User: Which surface does the binder cover on this HicB family antitoxin, from a type II toxin-antitoxin system of a Polyangiaceae bacterium? The binder is a 70-residue minibinder.

Target: MKSGRGVRVVRQDDGKLAARLPGRPECVGYGTTDVEAIAELFAVRTELEGHDAPRLRPADDGGWWAESARHPGCTARGETPAEAIAAVRRMEERWR

Starting binder: SEFERLRRRLRRLFARLMASGDPRKRRLARNVMDLFRRVAADPSFSEEEKVSNAELAITVFEKLLEARPQ

This is the structural model for those sequences.
């Protein structure tokens, strides 16, 4: 069985785990266990590989900005890629 | 097909997690299964991407079934 082939889980300085796949710094999931980090990585990858993927950019303070592909100007911030994506998806639901 | 074989395995693991009685495991399993179903139903994902997503979801479920409370 190929458990998490290509996935690397690294402990951060603050004790949280970061799960990554090679090639994209924004494609990262966090958690207090490897399972949680990998599950968040899966959610982030799914969003970033879709045809209407939000655009992620680092924020100056170490967080992330997400911009909706569906609605120009619809942006949201989160501390992690997963949080920024979730925030912009909530903004999209209310966008007029 | 490879995808259908992985899908059946994923569904069996999901059933075990939903039967576990652990609300944290059930919630995480449900979230992962919802994402898998979204990918499986979306024609913009390639077969390779769908297989890769199924393999990752299986990895999460297997780890979750083996995880000890902590």
């Amino acid at each position: 069985m190929k458990s998490g082939r290509g996935v690397r889980v690294v402990r951060q300085d603050d004790g949280k785990l970061a799960a990554r796949l090679p090639g994209r710094p924004e494609c990262v999931g966090y958690g207090t266990t490897d399972v949680e980090a990998i599950a968040e990585l899966f959610a982030v990858r799914t969003e970033l590989e879709g045809h209407d993927a939000p655009r992620l950019r680092p924020a100056d303070d170490g967080g992330w900005w997400a911009e909706s592909a569906r609605h120009p100007g619809c942006t949201a911030r989160g501390e992690t890629p997963a949080e920024a994506i979730a925030a912009v998806r909530r903004m999209e639901e209310r966008w007029r | 097909s490879e995808f259908e074989r992985l899908r059946r395995r994923l569904r069996r693991l999901f059933a075990r997690l939903m039967a576990s009685g652990d609300p944290r495991k059930r919630r995480l399993a449900r979230n992962v299964m919802d994402l898998f179903r979204r990918v499986a139903a979306d024609p913009s994902f390639s077969e390779e991407e769908k297989v890769s997503n199924a393999e990752l979801a299986i990895t999460v479920f297997e780890k979750l079934l083996e995880a000890r409370p902590q």

Reply: Its second and third helices cover a target helix running from D34 to E49, with nonpolar V35, I38, A39 and F42 amid charged neighbours. It also reaches the target's loops at G4 and H51. Every structure and outcome here is a computer prediction, unconfirmed by experiment.

User: Each step makes swaps in the binder and is compared with the current lead, initially the starting design. Binder L35 rests on target F42 and A43, and binder S52 hydrogen-bonds to target R45. What happens in the model with L35W/S52V?

Reply: Predicted binding weakens, and the binder has no reliable placement. Tryptophan may be too bulky and valine cannot make serine's hydrogen bond, but their effects are inseparable.

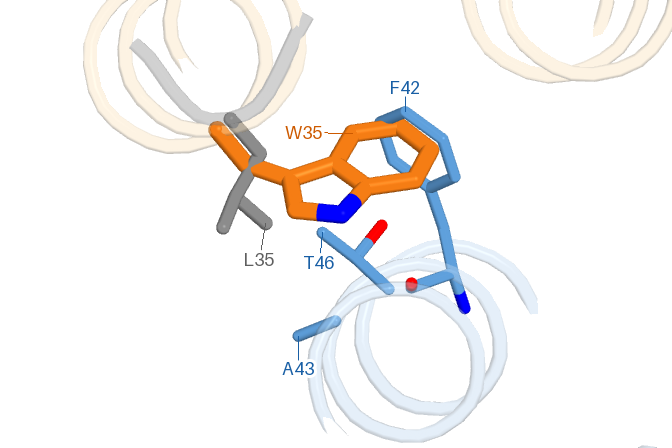
L35W near target F42, A43 and T46, with the variant overlaid on the earlier pose, the old side chain gray, the new orange and target residues blue. The close-ups each come from a single predicted structure, whose polar contacts are dashed; some don't hold up in repeat predictions, and the text doesn't count them.

User: Binder V32 touches target F42. Does modelled binding survive V32N/S52W, which also replaces the serine bonded to target R45?

Reply: No, it weakens, leaving the pose uncertain. Polar asparagine may suit the aromatic ring poorly, or tryptophan may crowd the arginine.

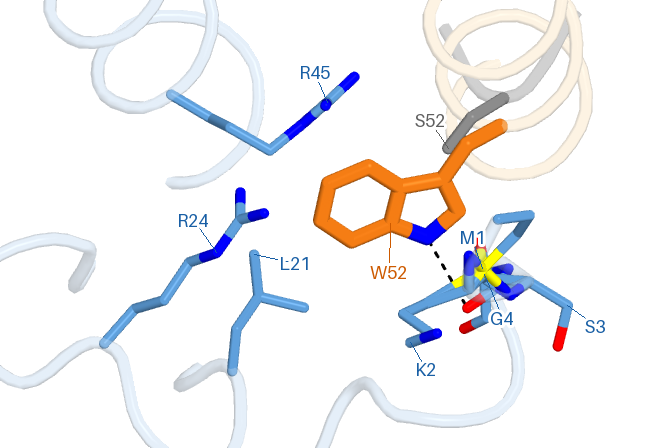
S52W with target S3, G4 and R45.

User: Binder R24 forms a salt bridge with target E36, R26 has no lasting partner, and V60 meets target I38. How does R24Y/R26M/V60R alter recognition?

Reply: Predicted recognition worsens, with no dependable pose. Burying a charge beside target I38 could be costly, though any of the swaps might contribute.

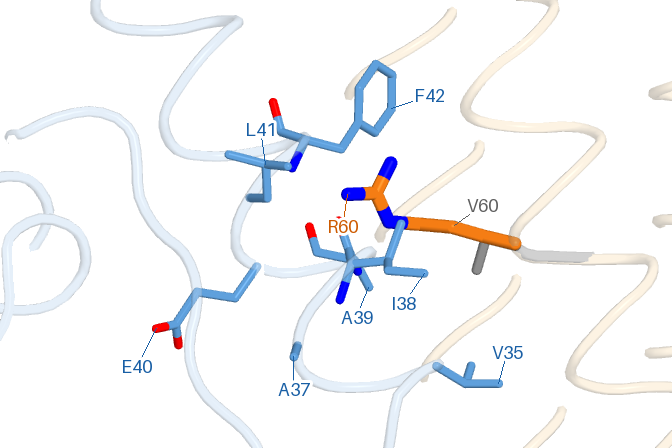
V60R overlaid on the earlier pose, near target I38, A39 and F42.

User: What about L28M/F45A/L56E? Binder L28 touches target A39, F45 lies against target E49 and G50, and L56 against target F42.

Reply: Binding is predicted to weaken, and the placement is unreliable. Alanine gives up a broad side chain and glutamate brings charge to a nonpolar patch; either could matter.

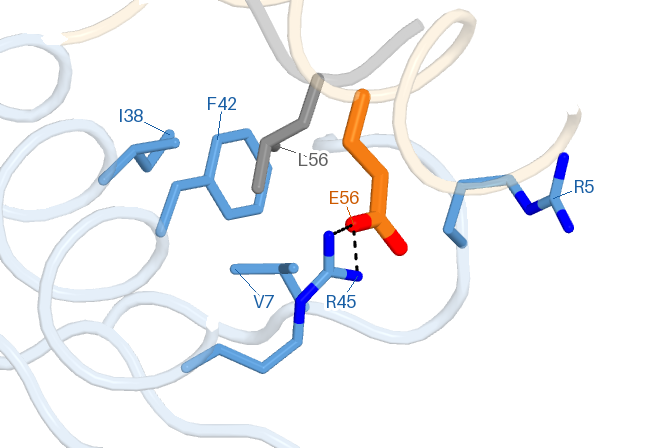
L56E with target I38, F42 and R45.

User: Binder R38 has no regular partner, L56 meets target F42, and K63 touches target I38 while pairing with D34. Does predicted binding hold with R38K/L56K/K63R?

Reply: No, it falls, without a trustworthy pose. Two swaps conserve charge, so the newly charged position 56 is the likeliest cause.

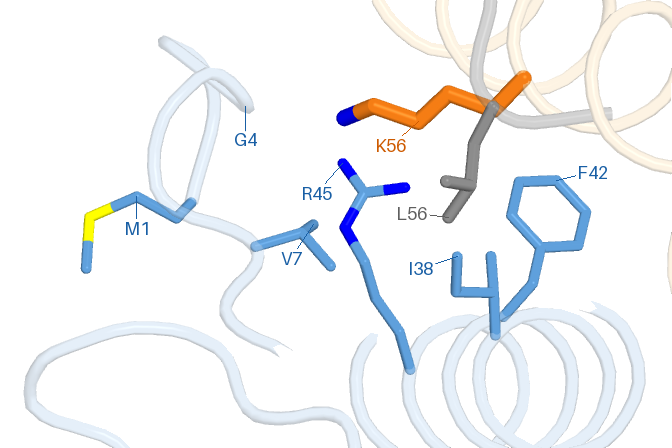
L56K with target I38, F42 and R45.

User: How does R24Y alone, replacing the salt bridge to target E36, alter recognition?

Reply: Predicted recognition improves greatly, and this becomes the current lead. Tyrosine both hydrogen-bonds to target E36 and lies against it, while binder K63 gains packing with target D34. A rigid ring may hold this edge better than flexible arginine. The earlier triple's loss therefore probably comes from R26M or V60R.

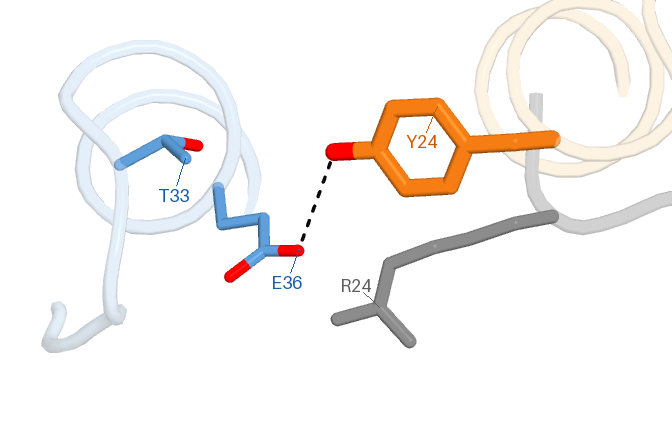
R24Y with target T33 and E36.

User: In this lead, binder L35 touches target F42, A43 and T46, while E48 has no stable contact. What happens with L35R/E48R?

Reply: Predicted binding gets much weaker, and the pose is unresolved. Arginine at a largely nonpolar contact seems the likelier problem, though E48R is not tested separately.

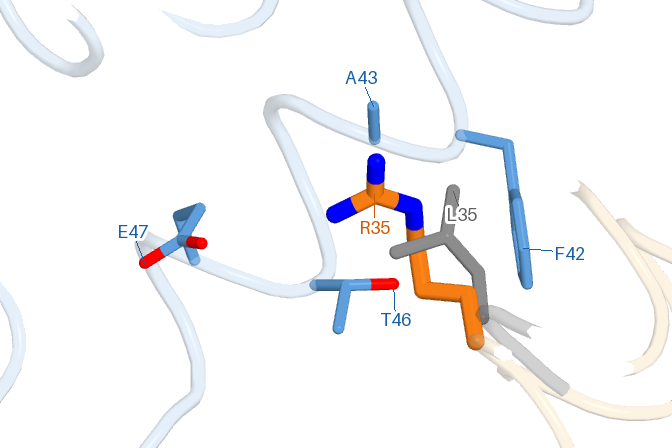
L35R with target F42, A43, T46 and E47.

User: Binder L28 grazes target V35 and A39, and F45 covers target E49 and G50. Does modelled binding survive L28S/F45L?

Reply: No, it weakens. Serine makes no lasting contact, and leucine keeps only target E49. Binder Y24 loses its hydrogen bond to target E36, so L28 may support that neighbouring contact. Binder S52's backbone bond to target R45 and L56's contact with target I38 also disappear.

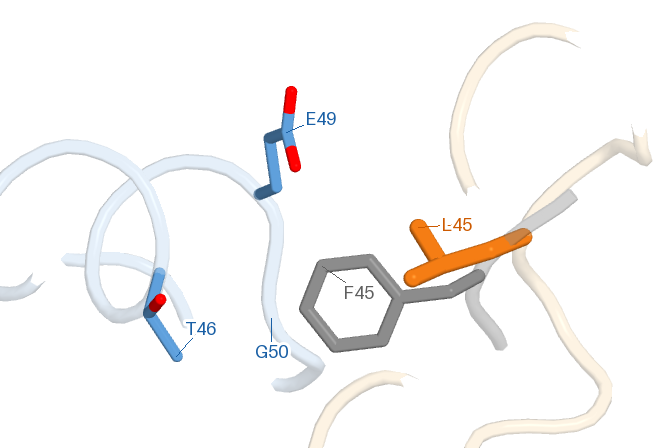
F45L with target T46, E49 and G50.

User: How does L35I change recognition where the leucine meets target F42, A43 and T46?

Reply: Predicted recognition is about the same, so the lead stays. Isoleucine, similar in size and chemistry, keeps those partners. Changes elsewhere may cancel: binder N53 gains a hydrogen bond to target T46, while binder V39 loses contact with it.

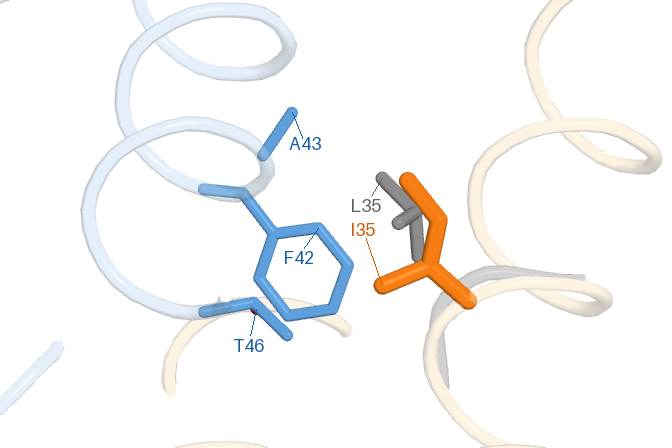
L35I with target F42, A43 and T46.

User: Binder D42 brushes target H51, and L56 sits against target I38 and F42. What happens with D42Y/L56Q?

Reply: Predicted binding drops sharply, with no credible placement. Another polar replacement for L56 accompanies a loss, although D42Y may share responsibility.

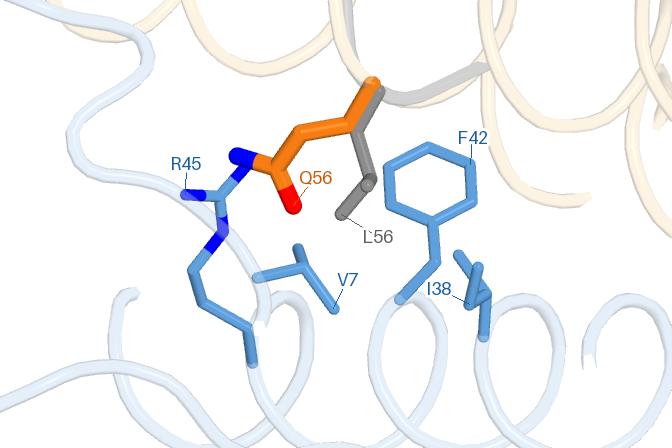
L56Q overlaid on the earlier pose, near target I38, F42 and R45.

User: Does modelled binding survive L56Y alone, at that same contact with target I38 and F42?

Reply: No, it weakens greatly, and the pose is uncertain. This isolates position 56. Together with the glutamate, lysine and glutamine variants, it suggests a snug site that prefers a medium, wholly nonpolar side chain.

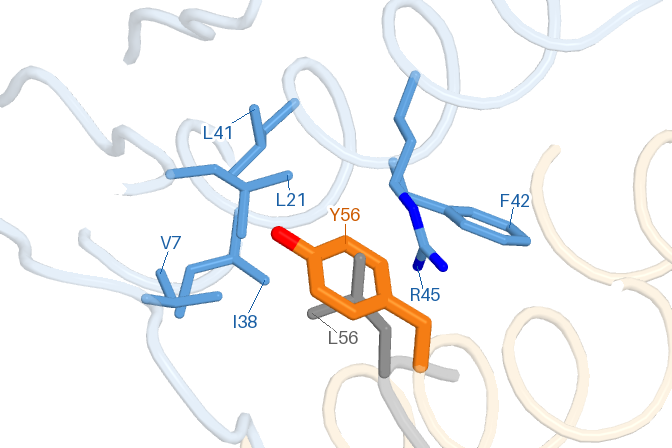
L56Y with target I38, L41 and F42.

User: Binder A57 touches target F42, while K63 lies along target D34, V35 and I38 and forms a salt bridge with D34. How does A57I/K63F alter recognition?

Reply: Predicted recognition is far worse, with no settled pose. Phenylalanine cannot form the salt bridge, and branched isoleucine may fit poorly; neither is isolated.

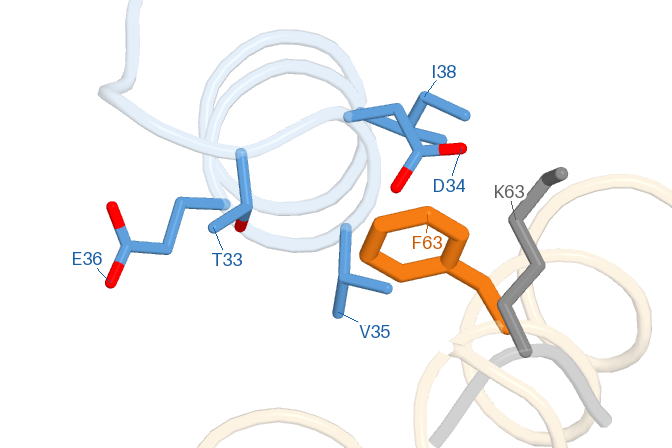
K63F overlaid on the earlier pose, near target D34, V35 and I38.

User: What happens with F45L/S52G, given binder F45's contacts with target E49 and G50, and S52's hydrogen bonds to target R45?

Reply: Predicted binding is roughly unchanged, and the lead stands. Leucine retains target E49, while glycine only skims R45. The serine's bonds thus look dispensable, and L28S becomes the likelier cause of the L28S/F45L loss.

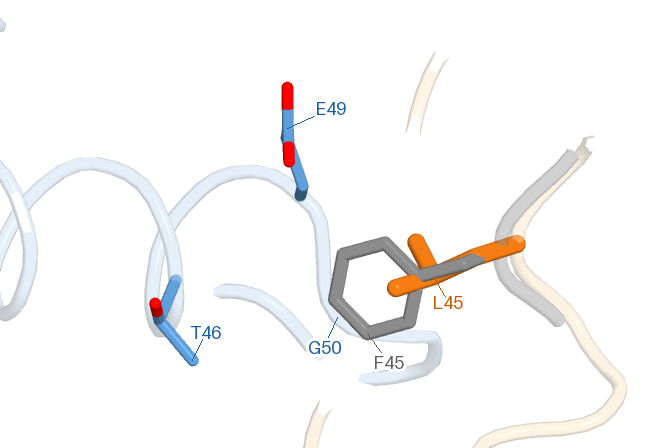
F45L beside target T46, E49 and G50.

User: Binder D42 brushes target H51, binder E49 sits near the like-charged target E49, and binder L64 touches target V35. Does predicted binding withstand D42Q/E49D/L64M?

Reply: No, it weakens. Neither glutamine nor aspartate has a consistent partner. Methionine keeps target V35, but binder K63 loses packing with target D34 and V35, and L56 with target I38. That end may be loosening, though no single swap can be blamed.

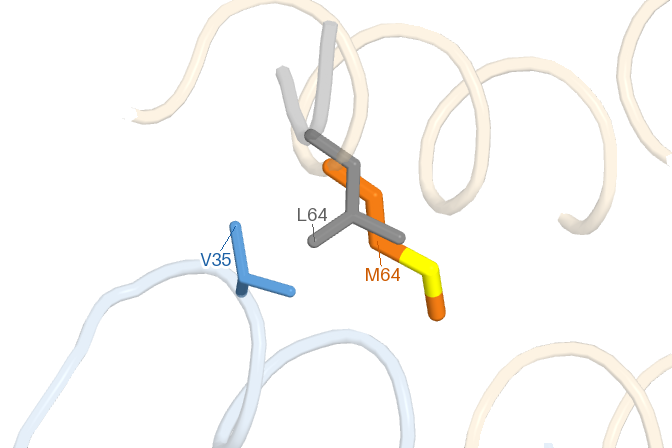
L64M with target V35.

User: Binder L35 meets target F42, A43 and T46, F36 grazes target F42, and E49 faces the target's E49. How does L35I/F36W/E49Q alter recognition?

Reply: Predicted recognition improves greatly, giving a new current lead. Isoleucine keeps the same partners, tryptophan still only grazes target F42, and glutamine lightly touches target E49 without repelling it. Since L35I alone changes little, the gain probably needs F36W, E49Q or the combination. Charge relief is plausible, but the contacts don't settle it.

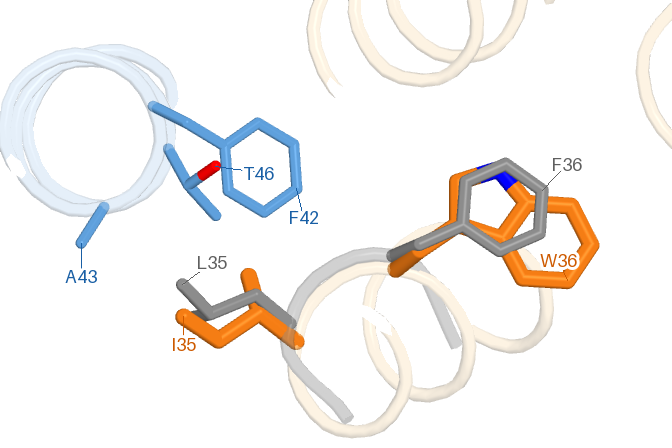
L35I and F36W with target F42, A43 and T46.

User: Binder N31 has no regular partner, while N53 touches target F42 and now hydrogen-bonds to T46. What happens with N31T/N53L?

Reply: Predicted binding improves, and this becomes the current lead. Threonine stays unengaged, while leucine nestles against target F42, R45 and T46. Binder S44 gains a hydrogen bond to target H51, and S52 loses its backbone bond to target R45. Wider nonpolar packing probably helps, though N31T could contribute indirectly.

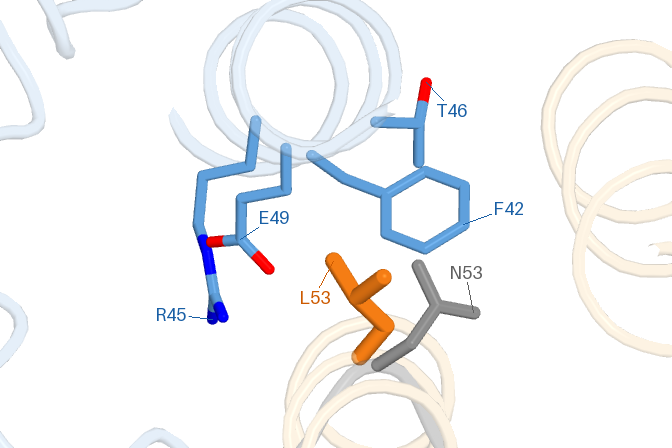
N53L with target F42, R45, T46 and E49.

User: Binder T59 rests on target G4 and hydrogen-bonds to its backbone. Does modelled binding survive T59Q?

Reply: Yes, essentially intact, and the lead stays. Glutamine only brushes target V7, and hydrogen bonds from binder S44 to target H51 and binder E62 to target S3 vanish. These peripheral bonds seem to count for little.

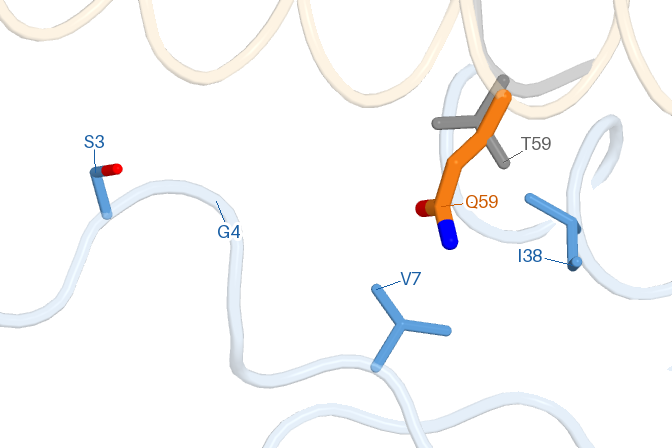
T59Q with target S3, G4, V7 and I38.

User: How does F45T alter recognition where the ring covers target E49 and G50?

Reply: Predicted recognition worsens. Threonine holds no lasting contact, and the same peripheral bonds disappear. As T59Q tolerates losing those, the missing packing is the likelier cause: leucine still reaches target E49, while threonine seems too short.

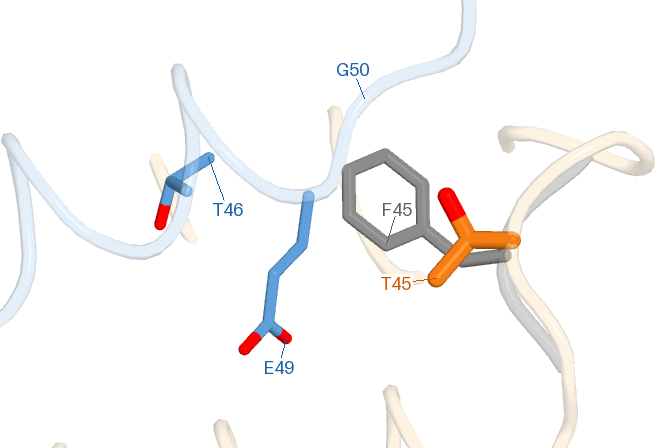
F45T with target T46, E49 and G50.

User: Binder L53 touches target F42, R45 and T46, and A57 touches target F42. What happens with L53F/A57L?

Reply: Predicted binding hardly changes, so the lead stays. Phenylalanine trades target F42 for E49, keeping R45 and T46, while leucine maintains contact with F42. The extra bulk seems to redistribute packing without improving it.

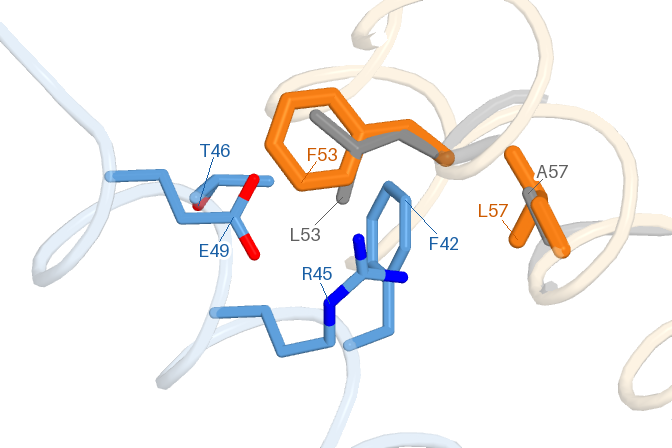
L53F and A57L with target F42, R45, T46 and E49.

User: Which design comes out best, and what does this target want?

Reply: The best carries R24Y/N31T/L35I/F36W/E49Q/N53L. It is predicted to bind far better than the start, with a confidently modelled interface.

Final binder: SEFERLRRRLRRLFARLMASGDPYKRRLARTVMDIWRRVAADPSFSEEQKVSLAELAITVFEKLLEARPQ

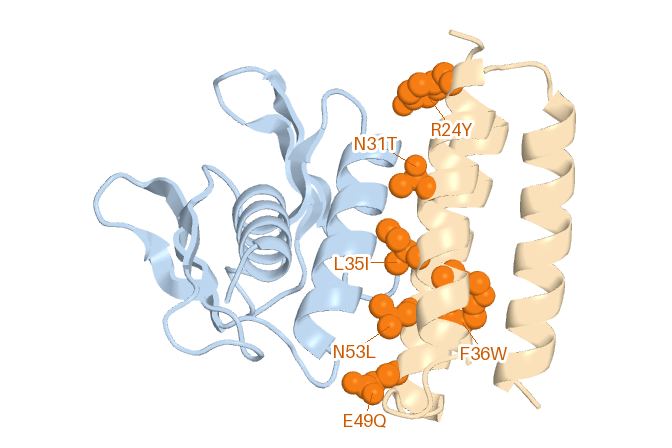
The final complex, with the target pale blue, the binder pale orange and side chains differing from the start as orange spheres.

The predictions favor a nonpolar core around target I38 and F42, formed by binder V32, I35, L53, L56, A57 and V60. Leucine at 56 looks especially important, while 35 accepts leucine or isoleucine, and larger residues are tolerated together at 53 and 57.

At the edges, they favor binder Y24 against target E36, with L28 nearby, and phenylalanine or leucine at 45 reaching target E49. With less certainty, they favor binder K63 paired with target D34, and neutral Q49, accompanied by W36, facing target E49. The hydrogen bonds from binder S52 and T59 appear optional. They argue against charged or polar residues in the core, tyrosine at 56, and short side chains at 45 and probably 28.